Side-chain swaps in a minibinder for MORN repeat-containing protein 2

The target is MORN repeat-containing protein 2: MNCVFQLFLLFSTEGECSRLASGVIMRSGTGKHTSENGIVYTGEWHEDKMHGTGTLQLPSGALYEGEFKDNMYHGTGTYTFPDGSTYKGHFHKNRLEGEGAFTNMQGLVWTGEFHGKAALGLKMQHNI

The starting minibinder is: MLSENQKEQIHFLLLLVPMHPDDRLMKREYDGGGSEYTEEDREEDKEFFKEIFEAIQEILNEN

Co-folded model of the target and the binder:
């Protein structure tokens, strides 16, 4: 079942949907959502949640490509920062976690263990 | 004097700054909640920037 909803180009959603036993219709399968806030998601959904593989464009200019779980970056992915530098590695609940690589704007690559918000005593190792 | 590794660690930490409000925007869009800036948001921001500052201090104190 496919769903299309659009409100004066302010936001839209289109793609595959499913119906729950309650009769509620939810995004499920592949689809695209454009929010009023300028967020654009293209990818897989599970019961109205970003879940599986997808691409998220943020109004800051940032871009995430990779795995999602319950509306959060999860598993393996690539985050492109607004300045064009990138992190490629693992995510858990929107946080950079575990082994990965940071590529700066000059194309130089730094590898190591990354930790997001709460573990900001980060140890990023240069590995040439 | 900062090493190239320290410079890149600090650069990486500073990139988390614009990522933080994007994450809040994403949560509100998909997990619900209003668009208003709350006291809970303010406390969360204070803690976030405190953690960034402390991480930079740790990097600067290496060696």
């Amino acid at each position: 079942m496919n769903c299309v909803f659009q409100l004066f180009l302010l936001f839209s959603t289109e793609g595959e949907c499913s119906r729950l036993a309650s009769g509620v219709i939810m995004r499920s399968g592949t689809g695209k959502h454009t929010s009023e806030n300028g967020i654009v998601y293209t990818g897989e959904w599970h019961e109205d949640k970003m879940h599986g593989t997808g691409t998220l464009q943020l109004p800051s200019g940032a871009l995430y490509e990779g795995e999602f779980k319950d509306n959060m970056y999860h598993g393996t992915g690539t985050y492109t920062f607004p300045d064009g530098s990138t992190y490629k590695g693992h995510f858990h609940k929107n946080r950079l976690e575990g082994e990965g690589a940071f590529t700066n704007m000059q194309g130089l690559v730094w590898t190591g263990e990354f930790h997001g918000k709460a573990a900001l005593g980060l140890k990023m190792q240069h590995n040439i | 004097m900062l090493s190239e590794n320290q410079k890149e660690q600090i650069h990486f930490l500073l990139l988390l700054v614009p990522m933080h409000p994007d994450d809040r925007l994403m949560k509100r869009e998909y997990d619900g909640g209003g668009s208003e800036y709350t006291e809970e948001d303010r406390e969360e921001d204070k803690e976030f920037f405190k953690e960034i500052f402390e991480a930079i201090q740790e990097i600067l104190n290496e060696n």

Every structure and binding outcome here is predicted from modelled complexes, not measured.

Following M26L and E29K, the predicted complex is less stable. Binder Met26 rests against target Leu56, Phe68 and Tyr73, and leucine loses Phe68. Binder Glu29 lies against target His33, Ser35 and Ile39, whereas lysine only grazes target Glu36. Binder Tyr30 also loses its hydrogen bond to target His33. Either swap could be responsible, and the starting design remains the incumbent, the best so far.

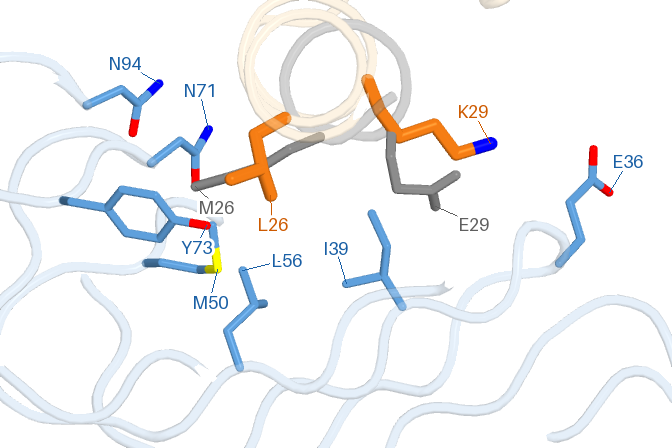
M26L and E29K near target Glu36, Leu56 and Tyr73, with old side chains gray, new ones orange and target residues blue. Only one of the repeated predictions is pictured each time, with dashes for its possible hydrogen bonds; only those that persist from model to model count as bonds in the text.

Here's what E8V does: it raises predicted affinity. Binder Glu8 hydrogen-bonds to target Asn104 and touches Trp110. Valine gives up that bond and nestles against target Phe102 and Trp110, suggesting that this aromatic patch prefers a compact nonpolar partner. Binder Asn5 also gains a hydrogen bond to the backbone of target Leu122. This variant becomes the incumbent.

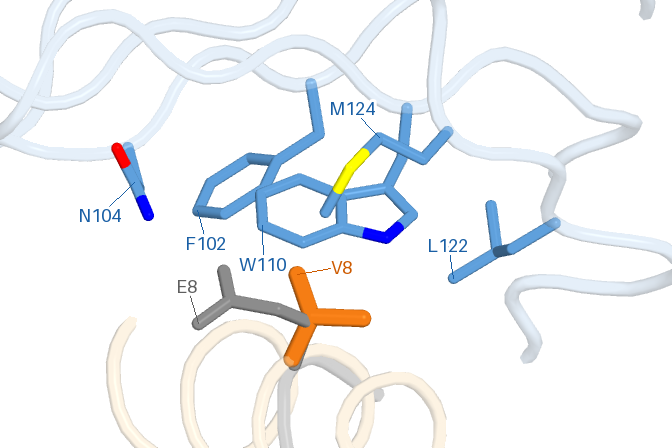
E8V beside target Phe102, Asn104 and Trp110.

With L13F in place, the binder is expected to bind worse. The incumbent's Leu13 leans on target Lys117, while phenylalanine only brushes target Ala119. The rigid ring may not fit where leucine does, so its extra nonpolar surface goes unused. Leucine stays.

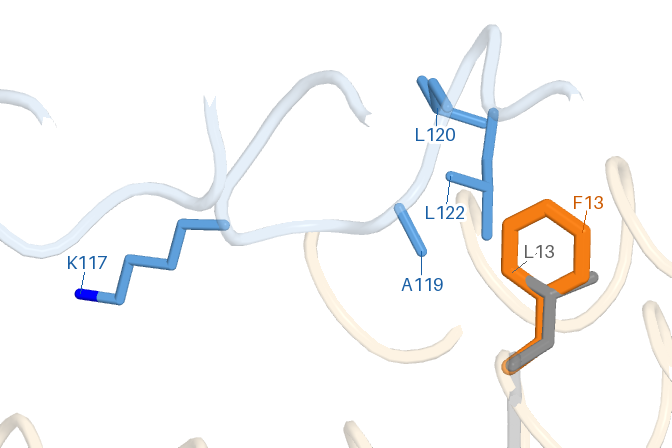
L13F near target Lys117 and Ala119.

Computationally, M19H binds far less favorably than the incumbent. Binder Met19, on the first helix, sits against target Tyr79. The variant has no reliable placement on the target, so its contacts are unknown, but a polar ring is plausibly a poor substitute for a flexible, greasy chain.

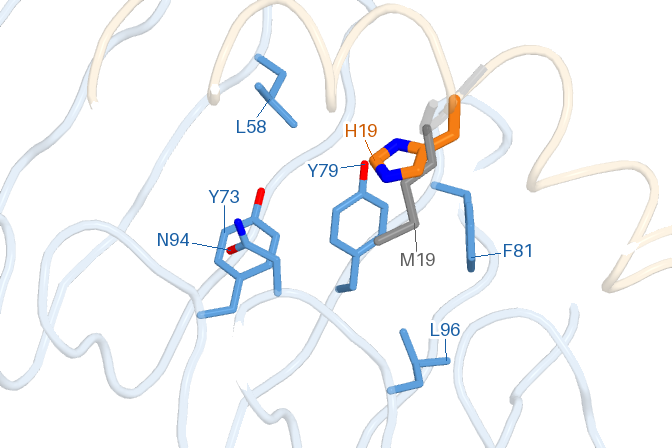
M19H among target Tyr73, Tyr79, Phe81 and Leu96.

For F12Y with L25A, the prediction is sharply reduced binding, with no dependable pose. Binder Phe12 contacts target Leu96, Phe102, Phe114, Lys117 and Ala119, while binder Leu25 skims target Asn37, Ile39 and Pro59. Burying a hydroxyl in a largely nonpolar pocket is a likely cost, though the shortened leucine may contribute.

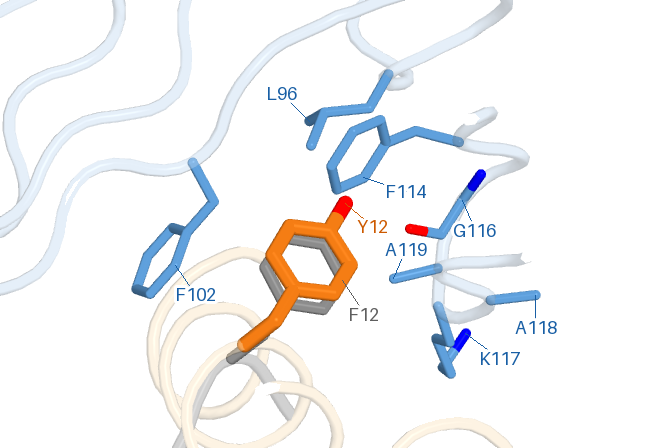
F12Y laid onto the earlier design's pose, near target Leu96, Phe102 and Phe114.

L16N and E51D together are predicted to weaken binding greatly. Binder Leu16 and Glu51, on the first and second helices, both touch target Lys117, and the glutamate forms a salt bridge with it. The variant's position is uncertain. Asparagine may offer less nonpolar cover for the lysine's stem, and aspartate may fall short of its charged tip.

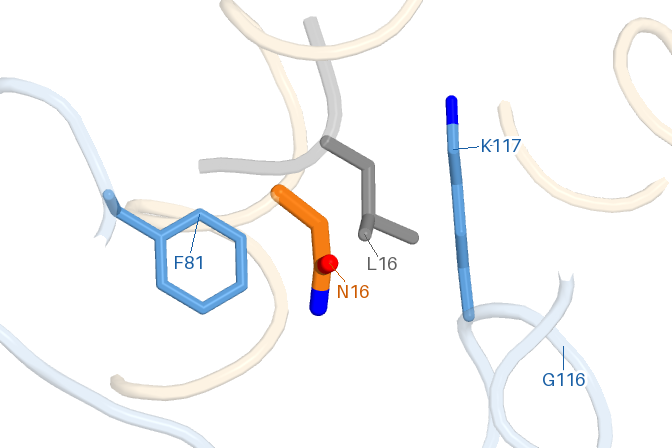
L16N near target Phe81, Gly116 and Lys117.

Following D23N and E29T, the modelled complex is more stable. Binder Thr29 trades glutamate's contacts with target His33 and Ser35 for a hydrogen bond to Asn37 and packing against Ile39, a pairing that suits threonine's hydroxyl and methyl groups. Binder Asn23 grazes target Tyr73, as aspartate did, and now Asn94. Binder Met26 also picks up target Met50 and Met72. Neither swap can claim the gain alone, and both enter the incumbent.

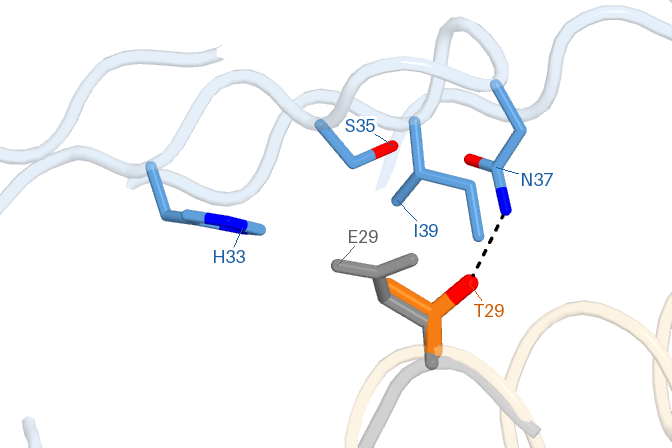
E29T beside target His33, Ser35, Asn37 and Ile39.

Here's what M19E does: it lowers predicted affinity steeply. Binder Met19 now lies against target Tyr79 and Leu96, and the glutamate variant cannot be placed with confidence. Together with the histidine result, this suggests that the patch wants a nonpolar side chain.

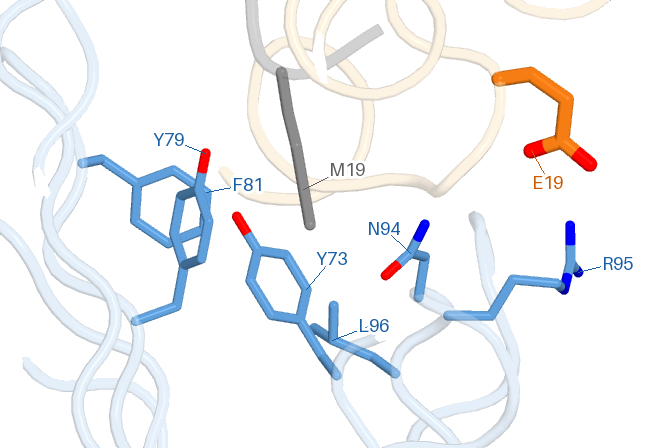
M19E laid onto the earlier design's pose, near target Tyr79 and Leu96.

With Q9K and D31N in place, the binder is expected to bind about the same. Binder Gln9 hydrogen-bonds to the backbone of target Ala119, whereas lysine merely brushes Ala119 and Leu122. Binder Asn31 keeps aspartate's hydrogen bond to target Asn71, so that contact appears not to need a charge. Neither swap is kept.

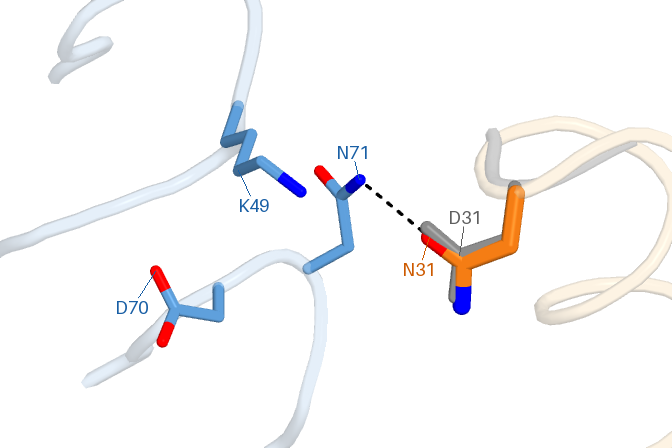
D31N near target Lys49, Asp70 and Asn71.

Computationally, Q9K with M26V binds comparably to the incumbent, which stays. Binder Lys9 again lacks the backbone bond. Binder Met26 reaches target Met50, Leu56, Phe68, Met72 and Tyr73, while valine retains only Leu56. New contacts, from binder Phe12 to target Phe102 and binder Met19 to target Tyr73, may compensate. This tolerance hints that E29K was the costlier partner of M26L earlier.

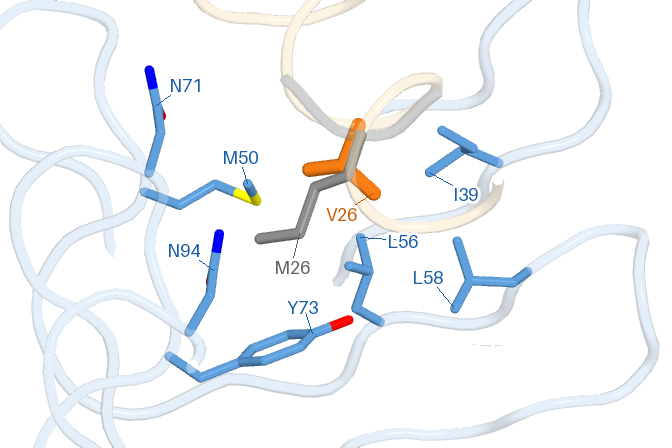
M26V among target Met50, Leu56 and Tyr73.

For L15K with D31S, the prediction is much weaker binding. Binder Lys15 keeps leucine's contacts with target Phe81 and Phe102, adding a salt bridge to Asp83 and a hydrogen bond to Ser85. But the binder shifts, its His11 loses a hydrogen bond to target Asp83, and its Ser31 hardly reaches target Asn71, aspartate's bonding partner. New polar contacts can apparently come at the expense of existing ones.

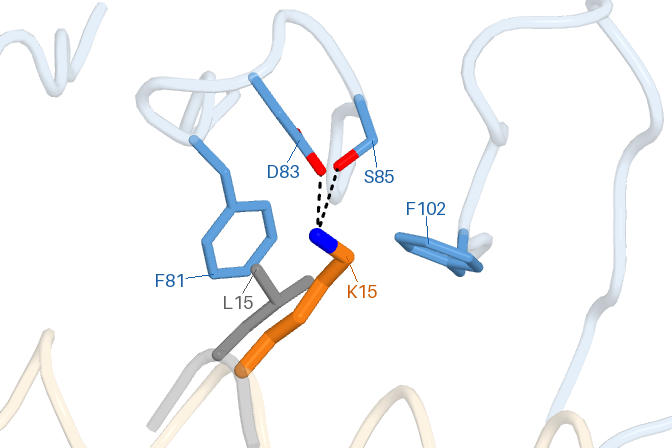
L15K beside target Phe81, Asp83, Ser85 and Phe102.

M19H and D22T together are predicted to weaken binding severely, leaving no trustworthy pose. In the incumbent, Met19 meets target Tyr79 and Leu96, while Asp22 touches target Leu58 and hydrogen-bonds to target Ser60. M19H was already very damaging alone, so this says little about threonine.

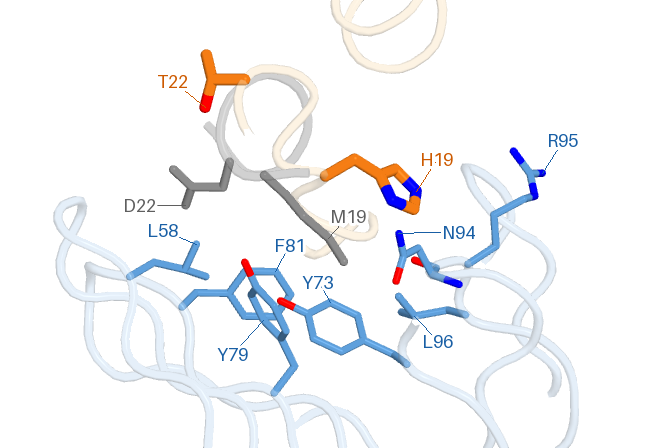
D22T and M19H laid onto the earlier design's pose, near target Leu58, Tyr79 and Leu96.

Following F12R and Y30L, the predicted complex is far less stable and its arrangement unclear. Arginine brings a charge to the mostly nonpolar site of binder Phe12. Binder Tyr30 hydrogen-bonds to target His33 and lies against Ile39, Trp45, Met50 and Asn71, and leucine has neither its ring nor its hydroxyl. Either change could plausibly loosen an anchor.

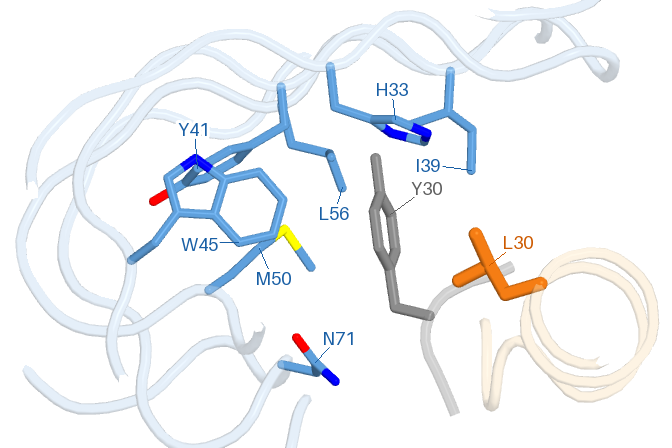
Y30L laid onto the earlier design's pose, near target His33, Trp45 and Met50.

Here's what E4K does: it lowers predicted affinity drastically. Neither glutamate nor lysine at binder position 4 contacts the target consistently. Yet the binder moves, and its Gln9 and His11 lose their hydrogen bonds to target Ala119 and Asp83. The contacts do not explain why it moves.

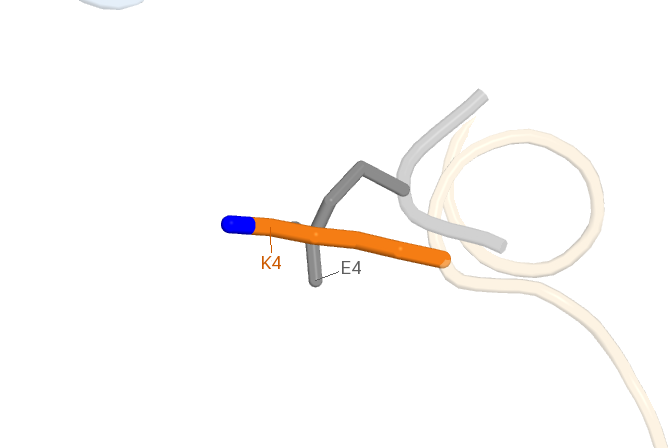
E4K, with no target residue close enough to draw.

With P21A in place, the binder is expected to bind about equally well. Alanine usually suits a helix better than proline, but neither makes lasting contact with the target from this spot on the first helix. The incumbent keeps proline.

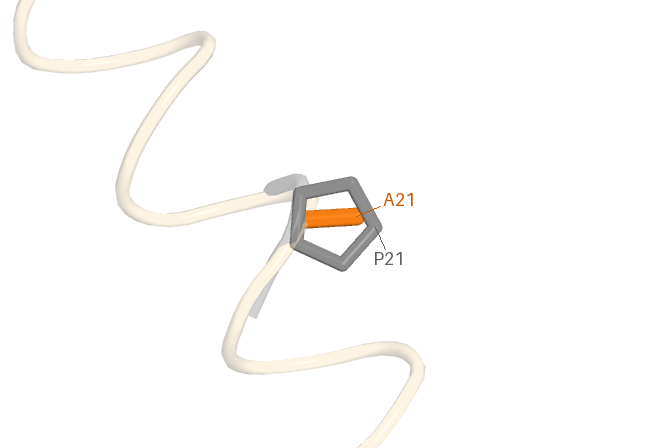
P21A, with no target residue near enough to show.

Computationally, N5Y with K27Y binds far less favorably than the incumbent. Binder Asn5 hydrogen-bonds to target Trp110 and the backbone of Leu122, and tyrosine replaces those bonds with packing against both residues and Met124. Binder Tyr27 loses lysine's faint contact with target Asn94, and binder Gln9 loses its bond to target Ala119. The missing hydrogen bonds may outweigh the added packing, though neither swap is tested alone.

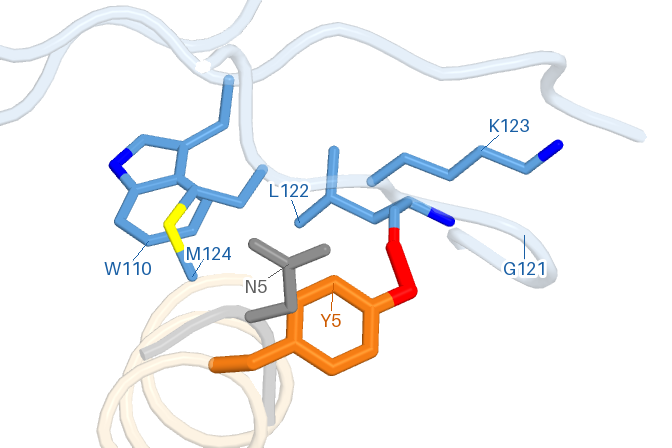
N5Y beside target Trp110, Leu122 and Met124.

The best design carries E8V, D23N and E29T, and is predicted to bind far better than the start, with a confidently modelled interface: MLSENQKVQIHFLLLLVPMHPDNRLMKRTYDGGGSEYTEEDREEDKEFFKEIFEAIQEILNEN

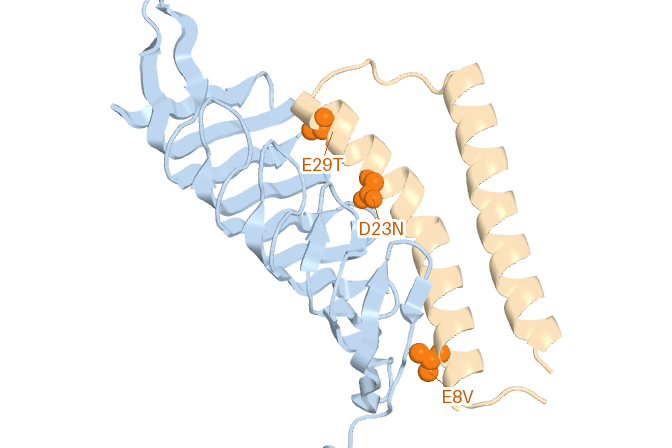
The final complex, with the target pale blue, the binder pale orange and side chains that differ from the start as orange spheres.

The predictions favor a binder whose first helix lays a nonpolar stripe across the target's strands. That means compact Val8 against target Phe102 and Trp110, aromatic Phe12 against target Leu96 and Phe114, Leu15 against target Phe81, and flexible Met19 against target Tyr79. Binder Met26 extends the stripe, though valine is tolerated there alongside Q9K. The binder's Leu13, Leu16 and Ile52 surround target Lys117, with binder Glu51 supplying the opposite charge.

Around the stripe, the favored design has polar groups with specific partners: binder Asn5 with target Trp110 and Leu122, binder His11 with target Asp83, and binder Asp22 with target Ser60. Farther along, the binder's small Thr29 bonds to target Asn37, its aromatic Tyr30 to target His33, and its Asp31, or an asparagine, to target Asn71.

The predictions argue most directly against polar or charged residues at binder position 19, phenylalanine at 13 and lysine at 4. Paired swaps add less certain warnings against polarity at 12, 15 and 16, lysine at 29, bulk at 5, a shorter acid at 51 and losing the tyrosine at 30.